# Fitting a minibinder to the helical face of FlgN

An exposed helical surface poses an awkward chemical problem. At this site on the FlgN protein from Rubripirellula, aromatic rings and aliphatic side chains lie among charged residues, so a binder has to cover greasy patches while leaving the charges either paired or in water.

The target sequence: MNWSNRVETYLNELEQTANTIDVILDQTRMGTIGVEVTEVNESTRQLAAALEELEGKISQRDDLLRDPDAPSEGLTLSTKLLGSRQIDDARLAKRCRELAVVIEMTHTRAVSLFVCQYHLADLTTDLVRTLTRTGTPQTYQSAKRNEPKSKSGGGLFDEAA

The starting design, a 63-residue minibinder: PPTVDDLRELVRDPLAIPRRDIPRLRRIYRELVDDGDDIDPAEVRRLNAALLAAEYAHRPRSV

Here is the predicted structure of the unmutated complex.
């Protein structure tokens, strides 16, 4: 299999992985906004695993760059492909650049989502504690477990027996 | 040994964490989680989200 065909196969696999990550990102974002803690925990684990798979595929790029059949000039797959001046290689080079943009957006969305989760986890916890302290029938537990202090109450929900 | 409060301060700005510090902070996180049920599950999730943000902010983006 010639080098250009190996590059095309690599790009197909990368694109498939990126598309899978897009789906998981959407699921995780919806769960994060909807305050679905269990669903968010599971989809976050799936997202991290898919991002690790993407990292593994990106590291396979180094094997393509070091391939003895690879063009000697160029630091990236796209620059090596453009050196041949063949139309099919130019199309692959364009795919490389387009996929690089997609992967950059994917990383940015993932980082933004993790930062969002970091801040929202704090807010969600404080809201639950406040509602529990103020005598929400949690409720979920005996009245002794809810801190019975004033309606704005010190919460012992986490700590109530 | 580092506490949950120490880790919380160290990951306060996840995107500013130097790349070389991230493996150590992940290890501290794992040790704290292994201490059992003393840690609020919401805090565990929050710290993990911060570490994930830091870890993936440094990932390569070129193909």
């Amino acid at each position: 299999m010639n080098w250009s065909n190996r590059v095309e196969t690599y790009l197909n696999e990368l694109e498939q992985t990126a598309n899978t990550i897009d789906v998981i990102l959407d699921q995780t974002r919806m769960g994060t906004i909807g305050v679905e803690v269990t669903e968010v925990n599971e989809s976050t684990r799936q997202l991290a695993a898919a991002l690790e798979e993407l990292e593994g595929k990106i590291s396979q790029r180094d094997d393509l760059l070091r391939d003895p059949d690879a063009p000697s000039e160029g630091l990236t797959l796209s620059t090596k492909l453009l050196g041949s001046r063949q139309i099919d290689d130019a199309r692959l080079a364009k795919r490389c650049r387009e996929l690089a943009v997609v992967i950059e957006m994917t990383h940015t969305r993932a980082v933004s989502l993790f930062v969002c989760q970091y801040h929202l986890a704090d807010l969600t916890t404080d809201l639950v504690r406040t509602l529990t302290r103020t005598g929400t029938p949690q409720t979920y537990q005996s009245a002794k477990r809810n801190e019975p202090k004033s309606k704005s109450g010190g919460g012992l929900f986490d700590e109530a027996a | 040994p580092p506490t949950v409060d120490d880790l919380r301060e160290l990951v306060r700005d996840p995107l500013a964490i130097p790349r070389r510090d991230i493996p150590r902070l992940r290890r501290i996180y794992r040790e704290l989680v292994d201490d059992g049920d003393d840690i609020d599950p919401a805090e565990v999730r929050r710290l993990n989200a911060a570490l994930l943000a830091a870890e993936y902010a440094h990932r390569p983006r070129s193909v």

Every structure and binding outcome here was predicted by computation, and none was measured.

In the starting model, the binder's third helix lay along target V111, F114, V115 and Y118, while its C-terminal tail reached toward target H107 and R61. A script chose the substitutions, and each mutant was built on and compared with the running best, initially the starting design.

## 1. P14V+R45L

Binder P14, in a loop, rested against target Y118, while R45 in helix 3 lay on target V37 and N41. Replacing both ranked far worse, and no reliable binding pose emerged. Losing proline may have loosened the loop, or leucine may have suited the partly polar patch poorly, but the two effects could not be separated.

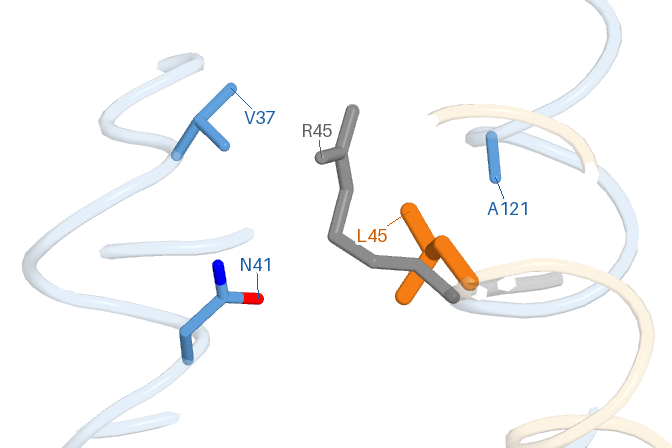
R45L is laid onto the earlier pose, with the old side chain in gray, the new one in orange and target V37, N41 and A121 in blue. In every panel, a dashed line is a polar contact in that particular model; the text counts only contacts that most of the models share.

## 2. A53L

The methyl group of binder A53, in helix 3, sat against target F114 and V115. With leucine there, predicted affinity fell sharply. The binder could not be placed with confidence, suggesting that the helices approached too closely to admit a bulky side chain.

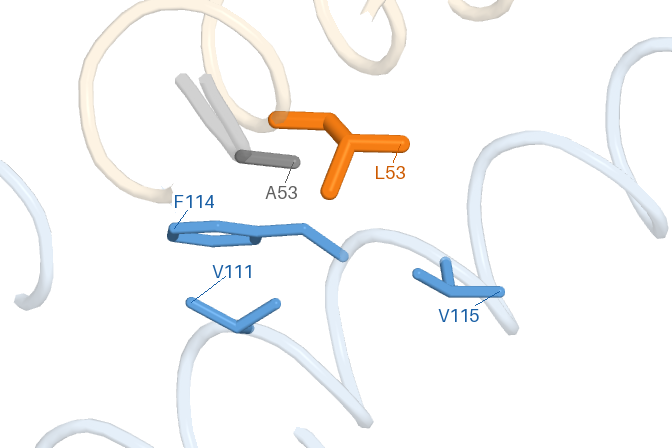
A53L is shown with target V111, F114 and V115.

## 3. D40Y

Binder D40 occupied a loop and had no lasting contact with the target. Tyrosine was disfavored by the calculation, and the pose became uncertain. The contacts did not explain this, though an aspartate just ahead of a helix can help stabilize its first turn.

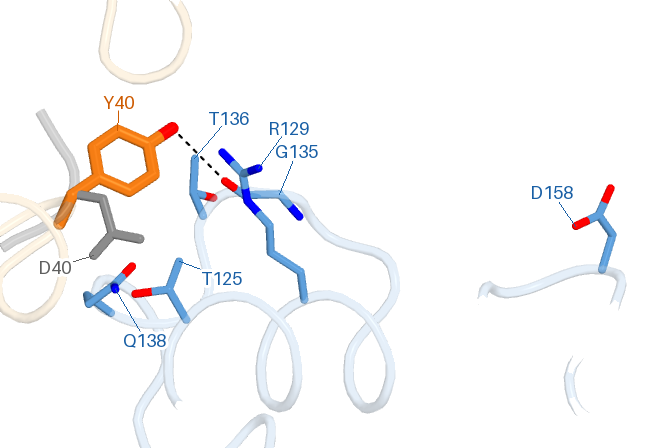
D40Y appears with target residues including T125, R129 and Q138.

## 4. L52D

In helix 3, binder L52 leaned on the ring of target F114. The predicted effect of aspartate was strongly negative, with no dependable pose. A likely reason is that a short carboxylate gives up leucine's hydrophobic contact and is costly to strip of water beside an aromatic ring.

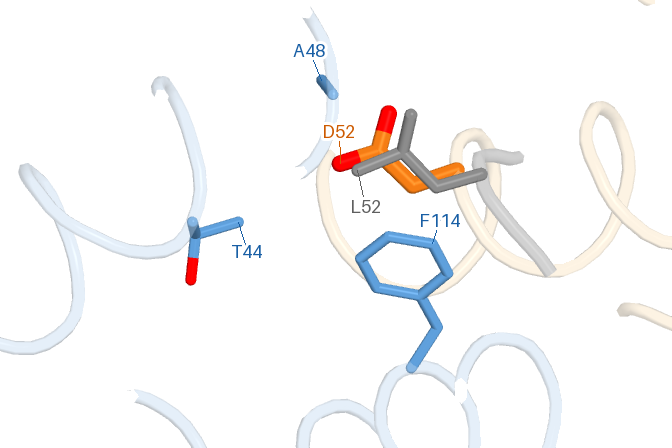
L52D is drawn beside target T44, A48 and F114.

## 5. A53M

This mutant put a flexible methionine in place of binder A53, which touched target F114 and V115. It ranked worse than the running best, and its placement was unresolved. The penalty was milder than leucine's, perhaps because an unbranched chain adapts more easily to a cramped space.

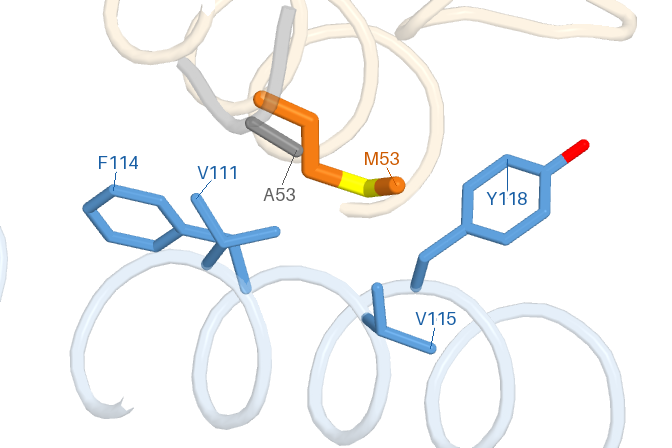
A53M is shown among target V111, F114, V115 and Y118.

## 6. A53S

Serine added just a hydroxyl to binder A53, next to target F114 and V115. Predicted affinity fell. S53 kept both contacts and formed hydrogen bonds to the backbone of those two residues. Helical backbone groups already have partners, so the new bonds probably did not repay the cost of burying a hydroxyl.

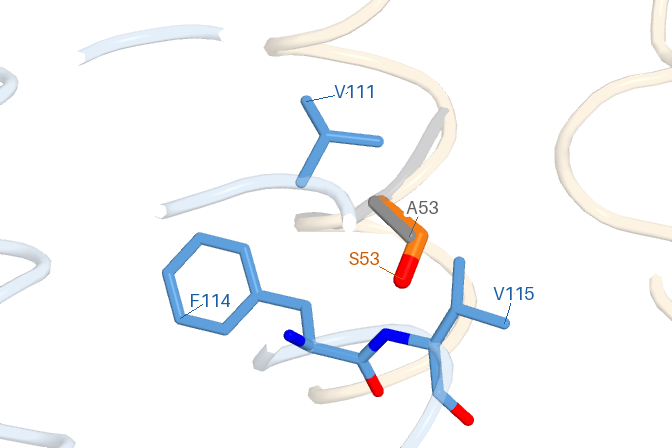
A53S appears with target V111, F114 and V115, with the old binder laid onto the new pose.

## 7. A49Y+L52T

Two helix 3 residues changed together: binder A49, which touched target Q117 and Y118, and binder L52, which touched target F114. The calculation disfavored the pair and gave no trustworthy pose. Threonine offers less hydrophobic surface than leucine and is a poorer helix former, although the tyrosine could also have been responsible.

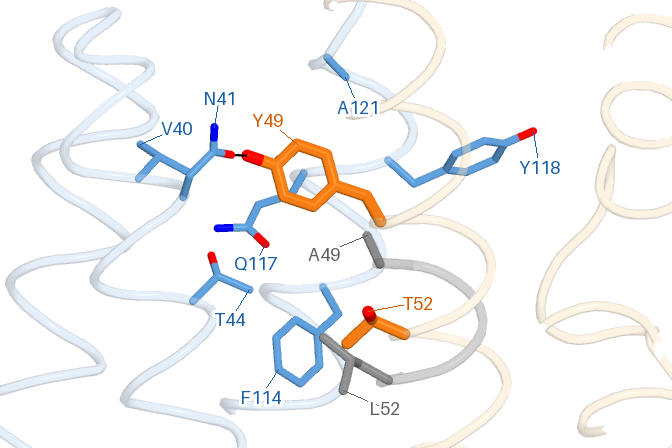
A49Y+L52T is drawn with target residues including T44, F114, Q117 and Y118.

## 8. A49F

Here binder A49, beside target Q117 and Y118, became phenylalanine on its own. The ranking was essentially unchanged, and the substitution was not kept. F49 retained both contacts and also reached target T44. There seemed to be room for a ring, but little reward for supplying one.

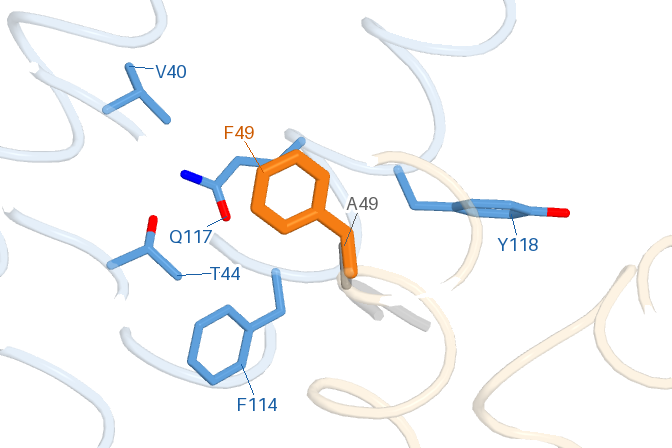
A49F is shown near target V40, T44, F114, Q117 and Y118.

## 9. Y56F+A57V

Near the end of helix 3, binder Y56 lay against target L51 and F114, and binder A57 against target V111. This mutant ranked better and became the running best.

The pose shifted, with F56 touching target A48 and E52 as well as L51 and F114, while V57 stayed on target V111. Dropping the hydroxyl may have let the ring settle more snugly, and valine may have covered V111 more fully. Neither substitution was tested alone, so the credit belongs to the pair.

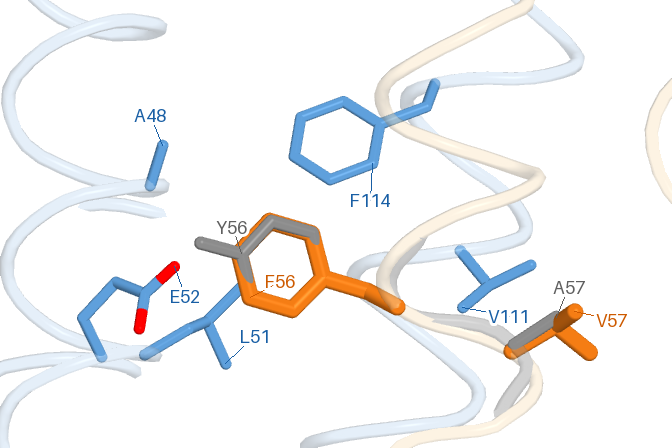
Y56F+A57V appears with target A48, L51, E52, V111 and F114, with the old binder laid onto the new pose.

## 10. D6V+V63A

Binder D6, in helix 1, had no consistent target partner. The binder's terminal V63 nestled against target L14 and A100 and made a backbone hydrogen bond to target R61. The predicted effect of changing both was negative.

The binder moved, leaving A63 only grazing target R61 and V6 still without a partner. Shortening the tail's hydrophobic anchor was a plausible cause, though valine might also have unsettled helix 1.

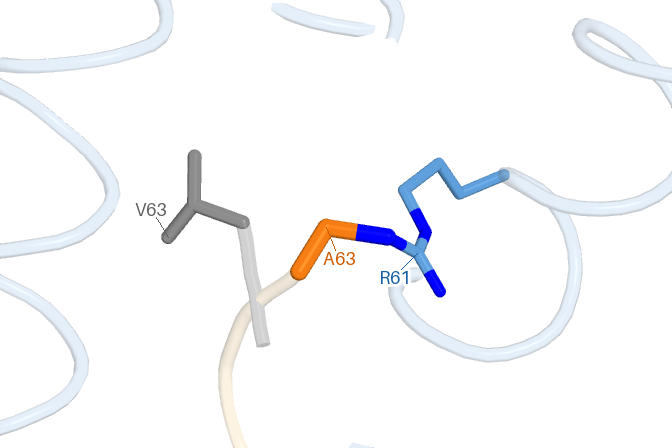
V63A is shown with target R61, with the old binder laid onto the new pose.

## 11. A53L

Leucine was tried again at binder A53, which touched target F114 in the Y56F+A57V background. The mutant ranked far worse. L53 contacted target F114 and V115, but the pose shifted: binder L15 lost target V115, binder R46 lost target Y118, and binder F56 lost target E52. The larger side chain apparently acted as a wedge, disrupting contacts well beyond its own position.

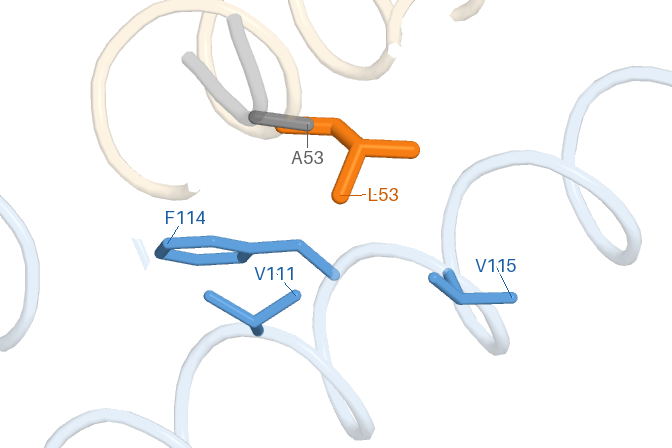
A53L is drawn against target V111, F114 and V115.

## 12. R61P

The binder's own R61, in the tail, lay against target E104 and H107 and formed a salt bridge with E104. With proline, predicted affinity rose, and the substitution was carried forward.

P61 sat on target I103 and H107, and binder R59 gained a backbone hydrogen bond to H107. An exposed salt bridge is often worth little, so trading it for nonpolar contact and a more constrained tail may have paid off.

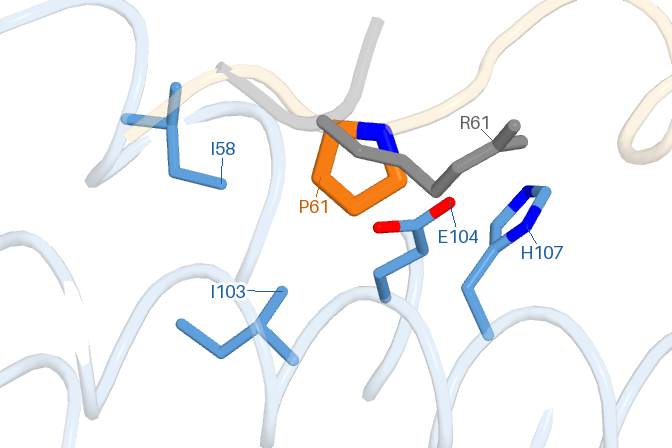
R61P appears with target I58, I103, E104 and H107.

## 13. A49L

Binder A49, still against target Q117 and Y118, was changed to leucine. The predicted effect was neutral, so alanine stayed. L49 held the same partners, while binder R45 gained a hydrogen bond to target N41 and binder A53 lost its contact with target F114. These changes may have roughly canceled.

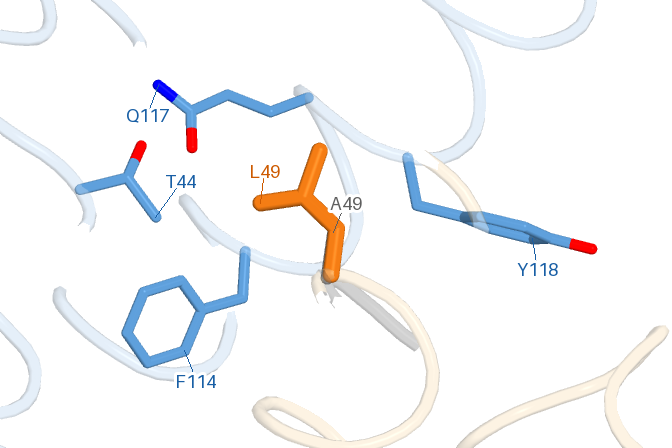
A49L is shown with target T44, F114, Q117 and Y118.

## 14. L52R

Arginine replaced binder L52, which by now touched target A48 as well as F114. The calculation strongly disfavored it and settled on no clear pose. Since charges of both signs had fared badly here, the position most likely needed a nonpolar side chain.

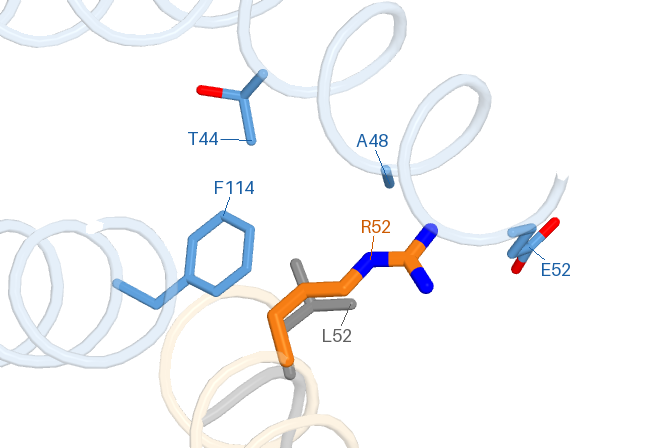
L52R is drawn near target T44, A48, E52 and F114.

## 15. R46M

Binder R46, in helix 3, stretched across target Y118, A121 and D122, forming a salt bridge with D122. Methionine was favored by the calculation and joined the running best.

M46 covered the same residues. In helix 1, binder R8 now made a salt bridge with target D122 and a hydrogen bond to its backbone, and binder D5 paired with target R129, although binder R59 stopped packing against target E55. Methionine probably preserved the useful hydrophobic part of arginine while freeing D122 for another partner.

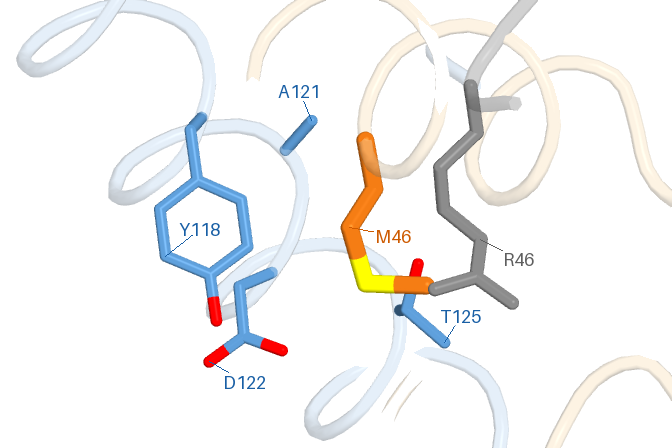
R46M appears with target Y118, A121, D122 and T125.

## 16. F56M

Binder F56 touched target A48, L51, E52 and F114, with a backbone hydrogen bond to target H107. Swapping it for methionine made predicted affinity fall steeply.

M56 kept that bond and contacted target L51, H107, V111 and F114, but no longer reached A48 or E52. Binder R59 also lost its salt bridge with target E52. A broad, rigid ring seemed to span this patch in a way that a flexible chain could not.

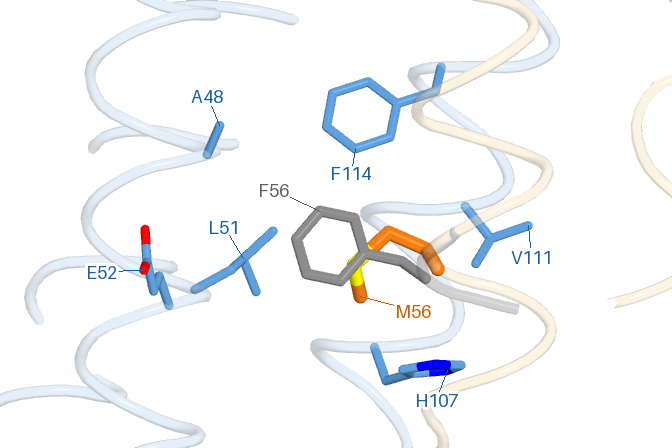
F56M is shown among target A48, L51, E52, H107, V111 and F114.

## 17. P61V

Binder P61, resting on target I103 and H107, became valine. The mutant ranked about level with the running best, and proline was retained.

V61 touched target I58 and H107, and binder R59 regained its packing against target E55. Meanwhile, binder S62 lost its backbone hydrogen bond to target R61, and binder V63 lost target I58. The tie suggested that a compact nonpolar residue mattered more here than proline's particular rigidity.

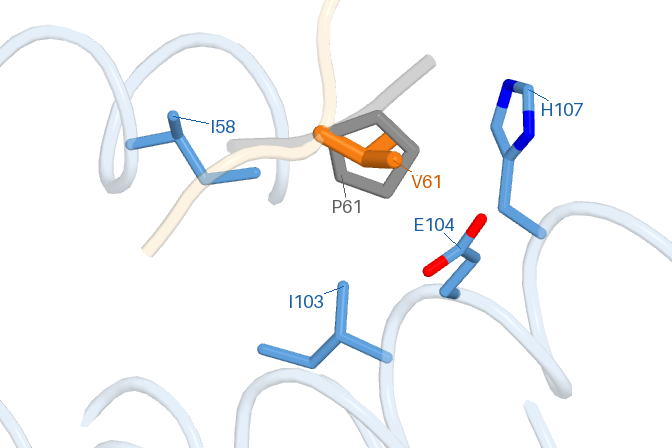
P61V is drawn with target I58, I103, E104 and H107.

## What this target wants from a binder

The best design overall carried R46M+Y56F+A57V+R61P. It ranked far better than the start, and its interface was predicted with confidence.

Its sequence: PPTVDDLRELVRDPLAIPRRDIPRLRRIYRELVDDGDDIDPAEVRMLNAALLAAEFVHRPPSV

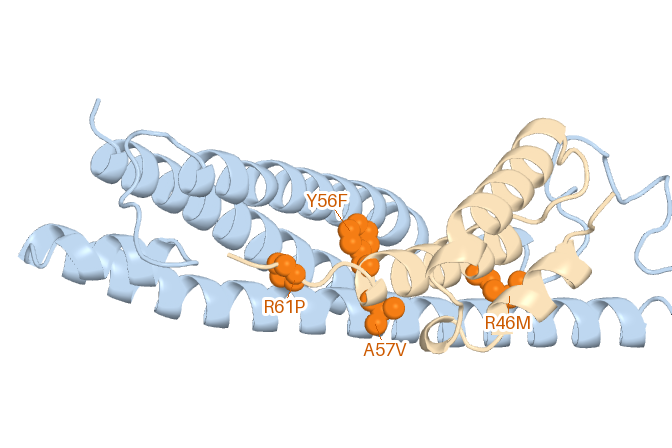
The whole final complex shows the target in pale blue and the binder in pale orange, with the side chains that differ from the start as orange spheres.

The predictions favored a closely fitted hydrophobic face on binder helix 3, centered on target F114 and Y118. That meant leucine at binder position 52, alanine at the tight position 53, and an aromatic ring at 56, best as phenylalanine alongside valine at 57. At 46, methionine was preferred to arginine, with binder D5, R8 and E43 supplying salt bridges to the nearby charged patch of target D122, D126 and R129. Binder position 49 accepted phenylalanine or leucine without benefit.

In the binder's tail, the calculation favored a compact nonpolar residue, proline or valine, at 61 against target H107. Binder V63, which ended up among target L14, I58, A100 and I103, also looked worth keeping, though it was changed only as part of a pair.

The clearest things to avoid were charge at binder position 52, extra bulk or a hydroxyl at 53, and loss of the ring at 56. On this surface, predicted affinity followed the fit of nonpolar side chains more closely than the presence of any one hydrogen bond or salt bridge.